# A minibinder against the putative translation factor SUA5

The starting design is a 94-residue helical minibinder that rests mainly through helices 1 and 3 on its target, a putative translation factor (SUA5) from Betaproteobacteria.

Starting binder: SDESEELLRITIRLIRKILRNPDPDPDDEDVLVKILRAVVKNPDANDDTLDLIIDLVEAVYKELAKHHHPNPSFKEVIKLLRRRRDRSRRRRRR

Target, possibly a single domain: MSGSLAAHYAPTTPLRLVAPAQLADVVDALQQAGRRCAVVCRSPLPQAVSPHALRKLPDDPRGYARALYRALRELDHSAADLIVVEDVPVTPSWAAVTDRLRRSAAGAQATGLRDG

Predicted structure:
């Protein structure tokens, strides 16, 4: 009864975490192979990458955390095949965000398995 | 890890080469299968990289199958990648 009270969002669309240096190349390759990618990023994407949907979030941990749930919910309703999220810094100030993203990816993976 | 990032980069480069060609070269498919077999055996490939590689390879296989007969080893190596991913998921607490 009490096991799911933590506020974490598990989208129905599969969610993948990608290192910043590889984000553009991963999104471009997936879209070239016919997948619609919804992207969450802090960094700008090159113009040539043109994702199916995009949410650029704040560069600070608290601002990011406040915006994350709504961004994931909106992208989950964007008809994307995949949500691709740029990793956040590996620092103590970002640890709570990292944990929430890992849970979202794990929850989305379970949902995607039902659909796949 | 740096090795996981390199594996992903090499995989993406070859996928782009294959998909750019309207009549894909079977040799490029053979090389991709070899790379993917090496990924299956590489203990340093992390779970995030495995997930991305599987997504990419499944998408490529589906795209190639529309008009061509993809290398039959693709199905085998996708199964091996999925098995390795499933083993990792069991180890990450159910």
């Amino acid at each position: 009864m009490s096991g799911s009270l933590a506020a974490h969002y598990a989208p129905t669309t599969p969610l993948r975490l990608v290192a910043p240096a590889q984000l553009a190349d991963v999104v471009d390759a997936l879209q070239q192979a016919g997948r619609r990618c919804a992207v969450v990023c802090r960094s700008p994407l090159p113009q040539a990458v043109s994702p199916h949907a995009l949410r650029k979030l704040p560069d600070d941990p608290r601002g990011y955390a406040r915006a994350l749930y709504r961004a994931l919910r909106e992208l989950d309703h964007s008809a994307a095949d995949l949500i691709v999220v740029e990793d956040v810094p590996v620092t103590p100030s970002w640890a709570a965000v990292t944990d929430r993203l890992r849970r979202s990816a794990a929850g989305a993976q379970a949902t995607g398995l039902r659909d796949g | 890890s740096d090795e996981s990032e390199e594996l992903l980069r090499i995989t993406i480069r070859l996928i782009r080469k294959i998909l750019r060609n309207p009549d894909p070269d079977p040799d490029d498919e053979d090389v991709l299968v070899k790379i993917l077999r090496a990924v299956v055996k590489n203990p340093d490939a992390n779970d995030d990289t495995l997930d991305l590689i599987i997504d990419l390879v499944e998408a490529v296989y589906k795209e190639l199958a529309k008009h061509h007969h993809p290398n039959p080893s693709f199905k085998e190596v996708i199964k091996l990648l999925r098995r390795r991913r499933d083993r990792s998921r069991r180890r990450r607490r159910r």

Binder helix 1 follows a target helix from Q22 to A33. Helix 3 lies against that same helix and the target strand bearing R16 and V18, while helix 4 reaches target Q109. All structures and outcomes here are computed predictions about the interface, not measurements. Each round applies several swaps to the baseline, the best design so far. Swaps always name binder residues.

## The target's helix and neighboring strand

Problem 1. Binder L8 rests on target Q22, R20 grazes target Q32, and D48 forms a salt bridge with target R102. How would L8M, R20Q and D48R change engagement?

Solution. Predicted engagement is about the same, and the baseline stays. M8 and Q20 keep similar contacts. R48 pairs with target D87 and hydrogen-bonds to the target's L17 backbone, perhaps offsetting the lost bridge.

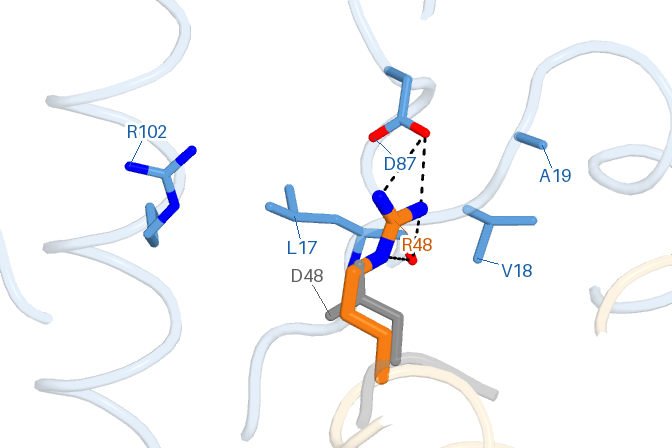
D48R is shown with the old side chain gray, the new one orange, and target L17, D87 and R102 blue. The close-ups each come from a single predicted structure, whose polar contacts are dashed; a bond that most other predictions lack is treated as absent in the text.

Problem 2. Binder I12 lies against target D25 and V26, and R85 sits near the likewise positive target R16. Is binding lost with I12R and R85V?

Solution. Yes, predicted binding declines sharply, and no reliable docking emerges. Burying a charge against target V26 is a plausible cause, though neither swap is tested alone.

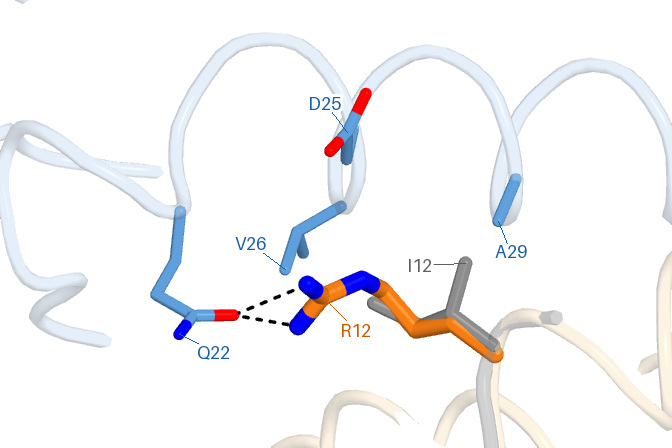
I12R is shown with target Q22, D25, V26 and A29.

Problem 3. Binder R16 bridges to target D25 and D28, while D51 touches the target's own R16 and hydrogen-bonds to its Q109. What is the effect of R16K and D51E?

Solution. Positive, by prediction, and this becomes the baseline. K16 keeps both bridges and touches target A29. E51 keeps its contacts and adds a salt bridge to target R16. Glutamate's longer reach may help, but either swap could contribute.

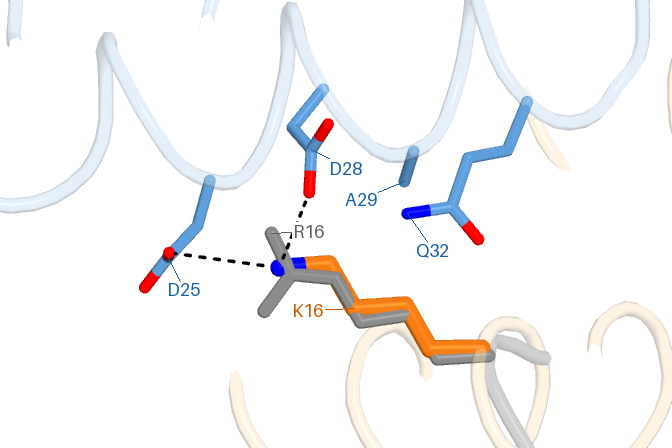
R16K is shown with target D25, D28, A29 and Q32.

## Around the target's R35 loop and the binder's periphery

Problem 4. Binder L56 nestles against target A29 and L30, A59 meets target R35, and R89 touches target Q109 near target R16. Is the L56Y, A59S, R89K variant a downgrade?

Solution. Yes, a large predicted downgrade, with no trustworthy placement of the binder. Tyrosine may crowd leucine's nonpolar site, and serine may be too polar for its spot.

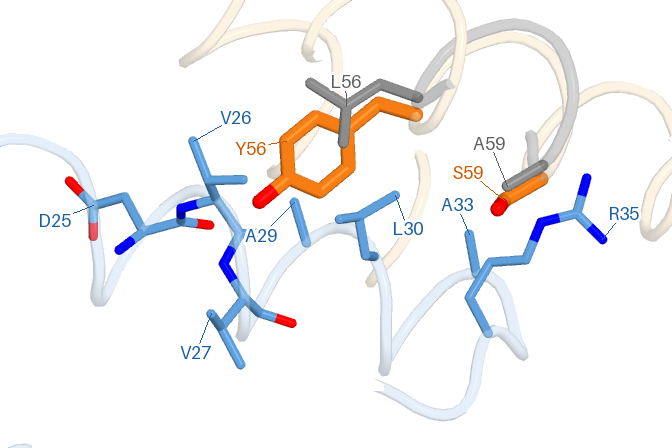
L56Y and A59S are laid onto the earlier pose beside target A29, L30, A33 and R35.

Problem 5. Binder K62 sits near the positive target R35, E63 brushes target A33, and E76 in helix 4 has no steady partner. How would K62D, E63K and E76R change engagement?

Solution. They strengthen predicted engagement, and all three enter the baseline. D62 forms a salt bridge with target R35. K63 hydrogen-bonds to the target's Q32 backbone and leans on its A33, while R76 stays unpartnered. Turning repulsion into attraction probably helps, though no swap is isolated.

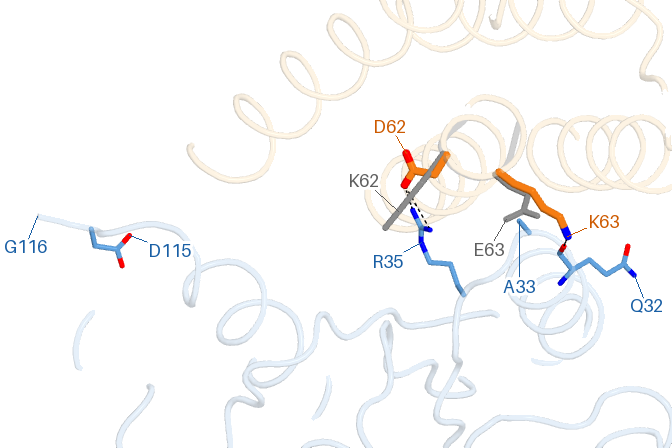
E63K and K62D are shown with target Q32, A33 and R35.

Problem 6. Binder D2 in helix 1 and R82 in helix 4 make no lasting target contact. Is binding lost with D2K and R82Q?

Solution. No, predicted binding is preserved, and the baseline stays. Neither replacement engages the target, which likely explains the tolerance.

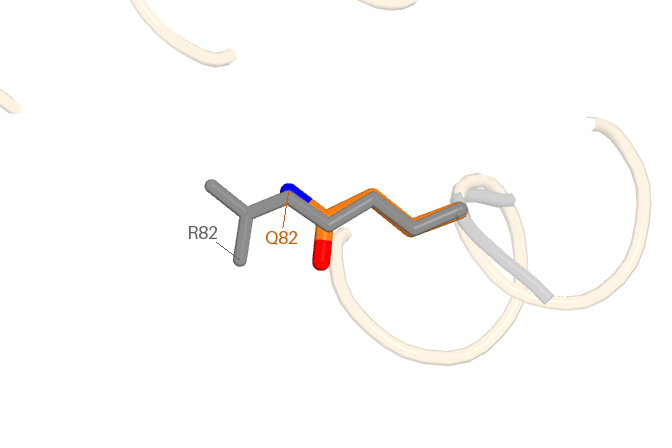
R82Q is shown with no target residue close enough to draw.

Problem 7. Binder K16 pairs with target D25 and D28, D62 pairs with target R35, and V33 in helix 2 lacks a steady target partner. What is the effect of K16L, V33I and D62E?

Solution. Negative, and strongly so in the prediction. E62 keeps its bridge and I33 stays uninvolved, but L16 loses both bridges and settles on target D25 and V26. The binder shifts, with its L8 and I12 losing their packing as its L19 gains target A29. The missing positive charge may have kept helix 1 aligned.

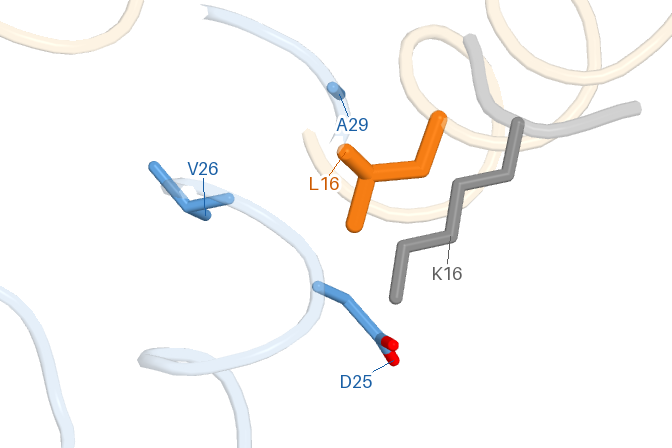
K16L is shown near target D25, V26 and A29, with the old binder laid onto the new pose.

## Along helix 3 and out to the tail

Problem 8. Binder L8 touches target Q22, D48 bridges to target R102, and R92 skims target Q109. Should the L8I, D48Y, R92K variant count as a downgrade?

Solution. Yes, a predicted downgrade. I8 keeps its contact, K92 has none that lasts, and Y48 trades the bridge for packing on target L17. Binder L52 moves from target R16 toward V26, and binder L56 loses target A29. The aromatic ring may be nudging helix 3 out of place.

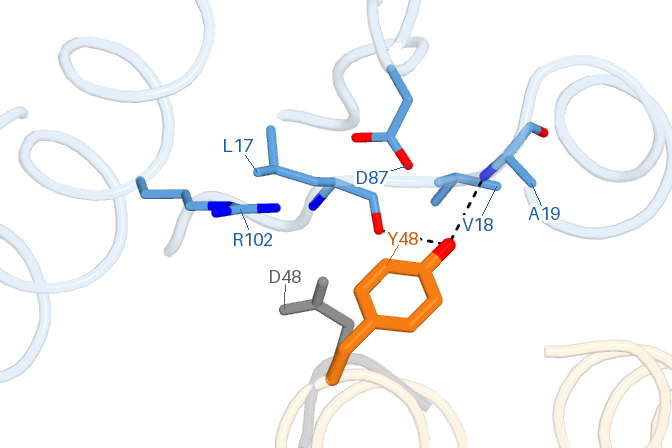
D48Y is shown with target L17, D87 and R102.

Problem 9. Binder V31 in helix 2 and loop residues N42 and R94 have no persistent target contacts. How would V31A, N42D and R94Q change engagement?

Solution. Modelled engagement is essentially unchanged, and the baseline stands. The new residues also stay off the target, presumably the reason they matter little.

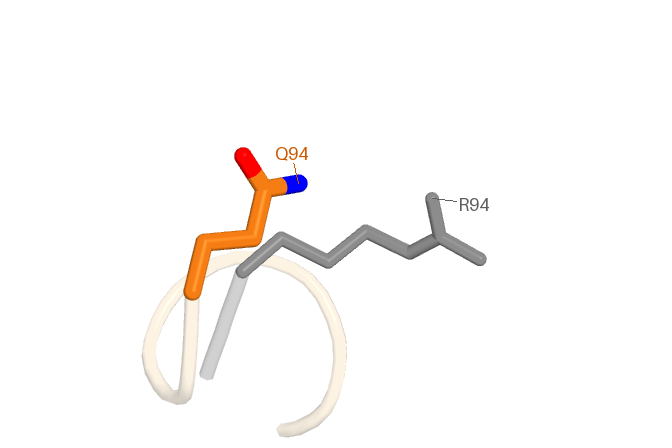
R94Q is shown with no target residue within drawing range.

Problem 10. Binder D48 bridges to target R102, D55 bridges to target R16 and touches its L82, and E58 grazes target R35. Is binding lost with D48E, D55Y and E58K?

Solution. Yes, predicted binding falls steeply. E48 only brushes target R102, and K58 puts a positive charge beside target R35. Y55 contacts target L30, R35, L82 and L113 and hydrogen-bonds to the target's D81 backbone. This packing apparently cannot repay the lost bridges and added repulsion.

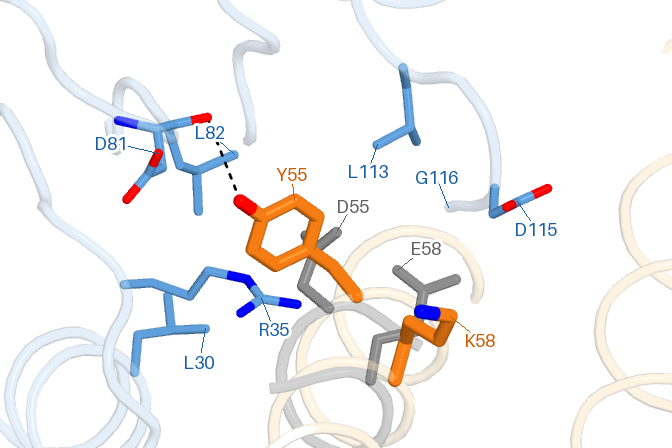
D55Y and E58K are shown with target L30, R35, D81, L82 and L113.

Problem 11. Binder A59 touches target R35, K63 engages target Q32 and A33, and R89 hydrogen-bonds to target Q109. What is the effect of A59D, K63T and R89D?

Solution. Negative, by a wide predicted margin, and the binder cannot be placed reliably. Aspartate may be costly to bury at position 59, and threonine may lack lysine's reach, but no dependable contacts confirm this.

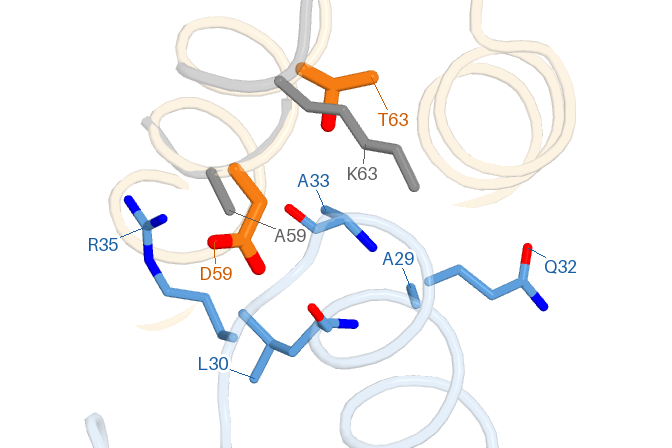
A59D and K63T are laid onto the earlier pose beside target Q32, A33 and R35.

## Across the face formed by helices 1 and 3

Problem 12. Binder K16 bridges to target D25 and D28, and A59 rests on target R35. Is the K16R, A59F variant a downgrade from the baseline?

Solution. Yes, a large predicted downgrade. Binder R16 keeps both bridges, and F59 touches target A33 and R35. The binder shifts, gaining a bridge from R20 to target D28 but losing its K63 contacts. Since arginine fits position 16 in the starting design, the bulky phenylalanine is the likelier cause.

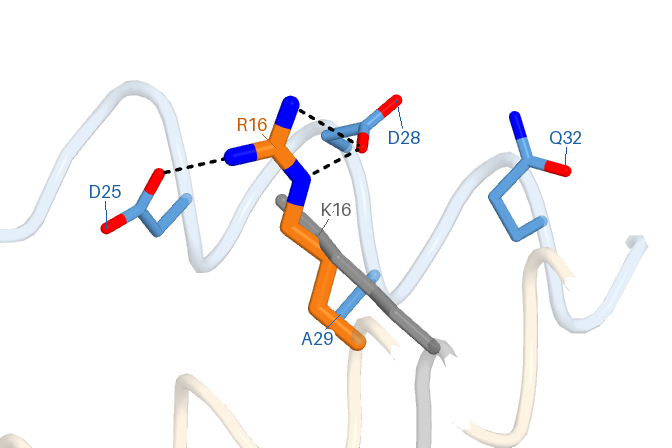
K16R is shown with target D25, D28, A29 and Q32.

Problem 13. Binder E5 contacts target Q22, D48 pairs with target R102, and E51 engages target R16 and Q109. How would E5K, D48R and E51Q change engagement?

Solution. Computed engagement hardly changes, so the baseline stays. K5 only grazes target Q22, and Q51 keeps just its packing on target R16. R48 again finds target L17 and D87, and binder R85 and R89 no longer crowd target R16, which may balance the losses.

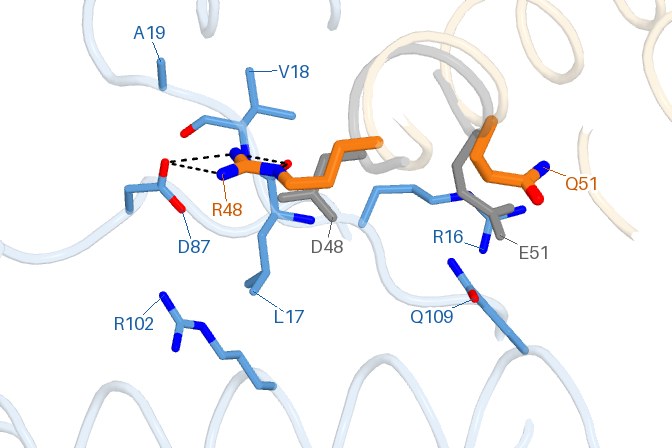
D48R and E51Q are shown with target R16, L17, D87, R102 and Q109.

Problem 14. Binder T11 in helix 1 has no steady target partner, while D48 bridges to target R102. Is binding lost with T11V and D48N?

Solution. No, it is expected to hold, and the baseline is kept. V11 stays uninvolved, and N48 hydrogen-bonds to the target's L17 backbone, again suggesting that the bridge is replaceable.

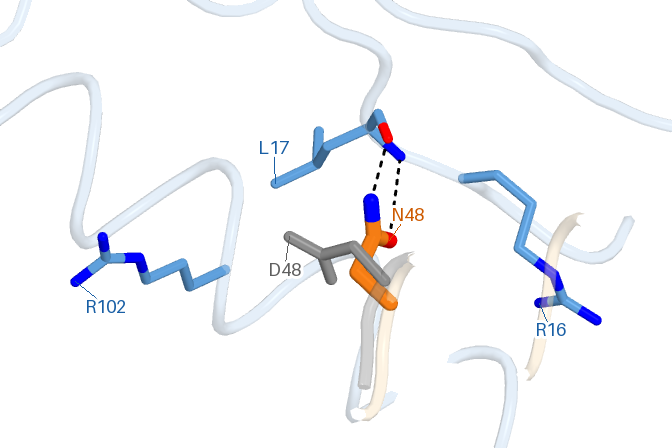
D48N is shown with target R16, L17 and R102.

Problem 15. Binder I12 lies on target D25 and V26, L56 on target A29 and L30, and R89 on target Q109. What is the effect of I12K, L56M and R89Q?

Solution. Negative, with far weaker predicted binding and no convincing docking. As in round 2, a charge at position 12 is suspect, although the other swaps may share the blame.

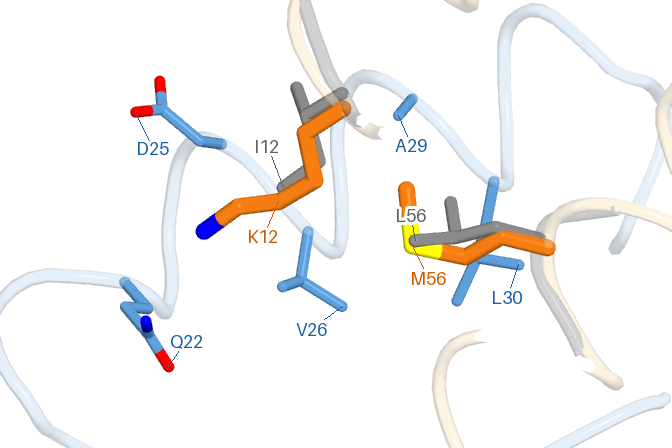
I12K and L56M are shown with target D25, V26, A29 and L30.

Problem 16. Binder E5 touches target Q22 and shares a backbone hydrogen bond with it. Binder R92 and R93 skim target Q109, and R93 also target A110. Is the E5D, R92A, R93A variant a downgrade?

Solution. No, it is predicted to be a lateral move, and the baseline stays. D5 keeps the hydrogen bond without the packing, and the alanines make no lasting contact. These edge contacts probably contribute little.

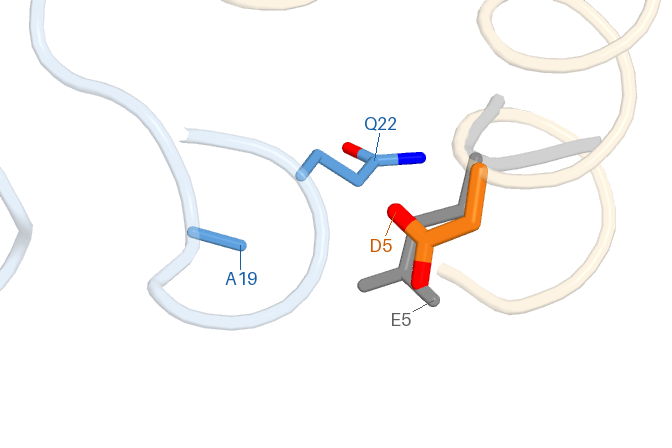
E5D is shown with target A19 and Q22.

## The whole interface

The best design carries R16K and D51E from round 3, plus K62D, E63K and E76R from round 5. Its predicted binding is far better than the starting design's, and its interface is modelled with confidence.

Final binder: SDESEELLRITIRLIKKILRNPDPDPDDEDVLVKILRAVVKNPDANDDTLELIIDLVEAVYDKLAKHHHPNPSFKRVIKLLRRRRDRSRRRRRR

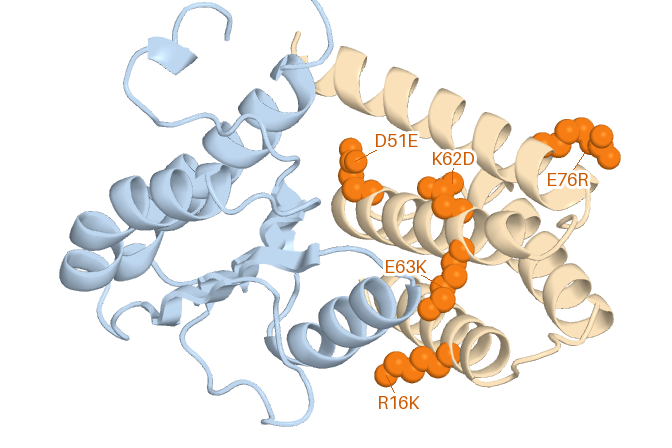
The final complex shows the target pale blue, the binder pale orange, and side chains changed from the start as orange spheres.

The predictions favor a compact nonpolar center: binder I12 against target V26, L52 against target V18, L56 against target A29 and L30, and a small A59 beside target R35. Every round that changes position 12, 56 or 59 fares far worse, though always with other swaps present. The same holds for binder R89, so it is prudent to keep it despite its nearness to target R16.

Around that center, they favor complementary charges: a positive residue at binder position 16 for target D25 and D28, acids at 51 and 55 for target R16, an acid at 62 for target R35, and lysine at 63 to reach the target's Q32 backbone. The acid at 51 appears negotiable, position 48 accepts aspartate, arginine or asparagine, and the binder's ends are tolerant.

The predictions argue against a positive charge at position 12, bulk or polarity at 56 and 59, and trading salt bridges for hydrophobic or aromatic packing at 16, 48 or 55.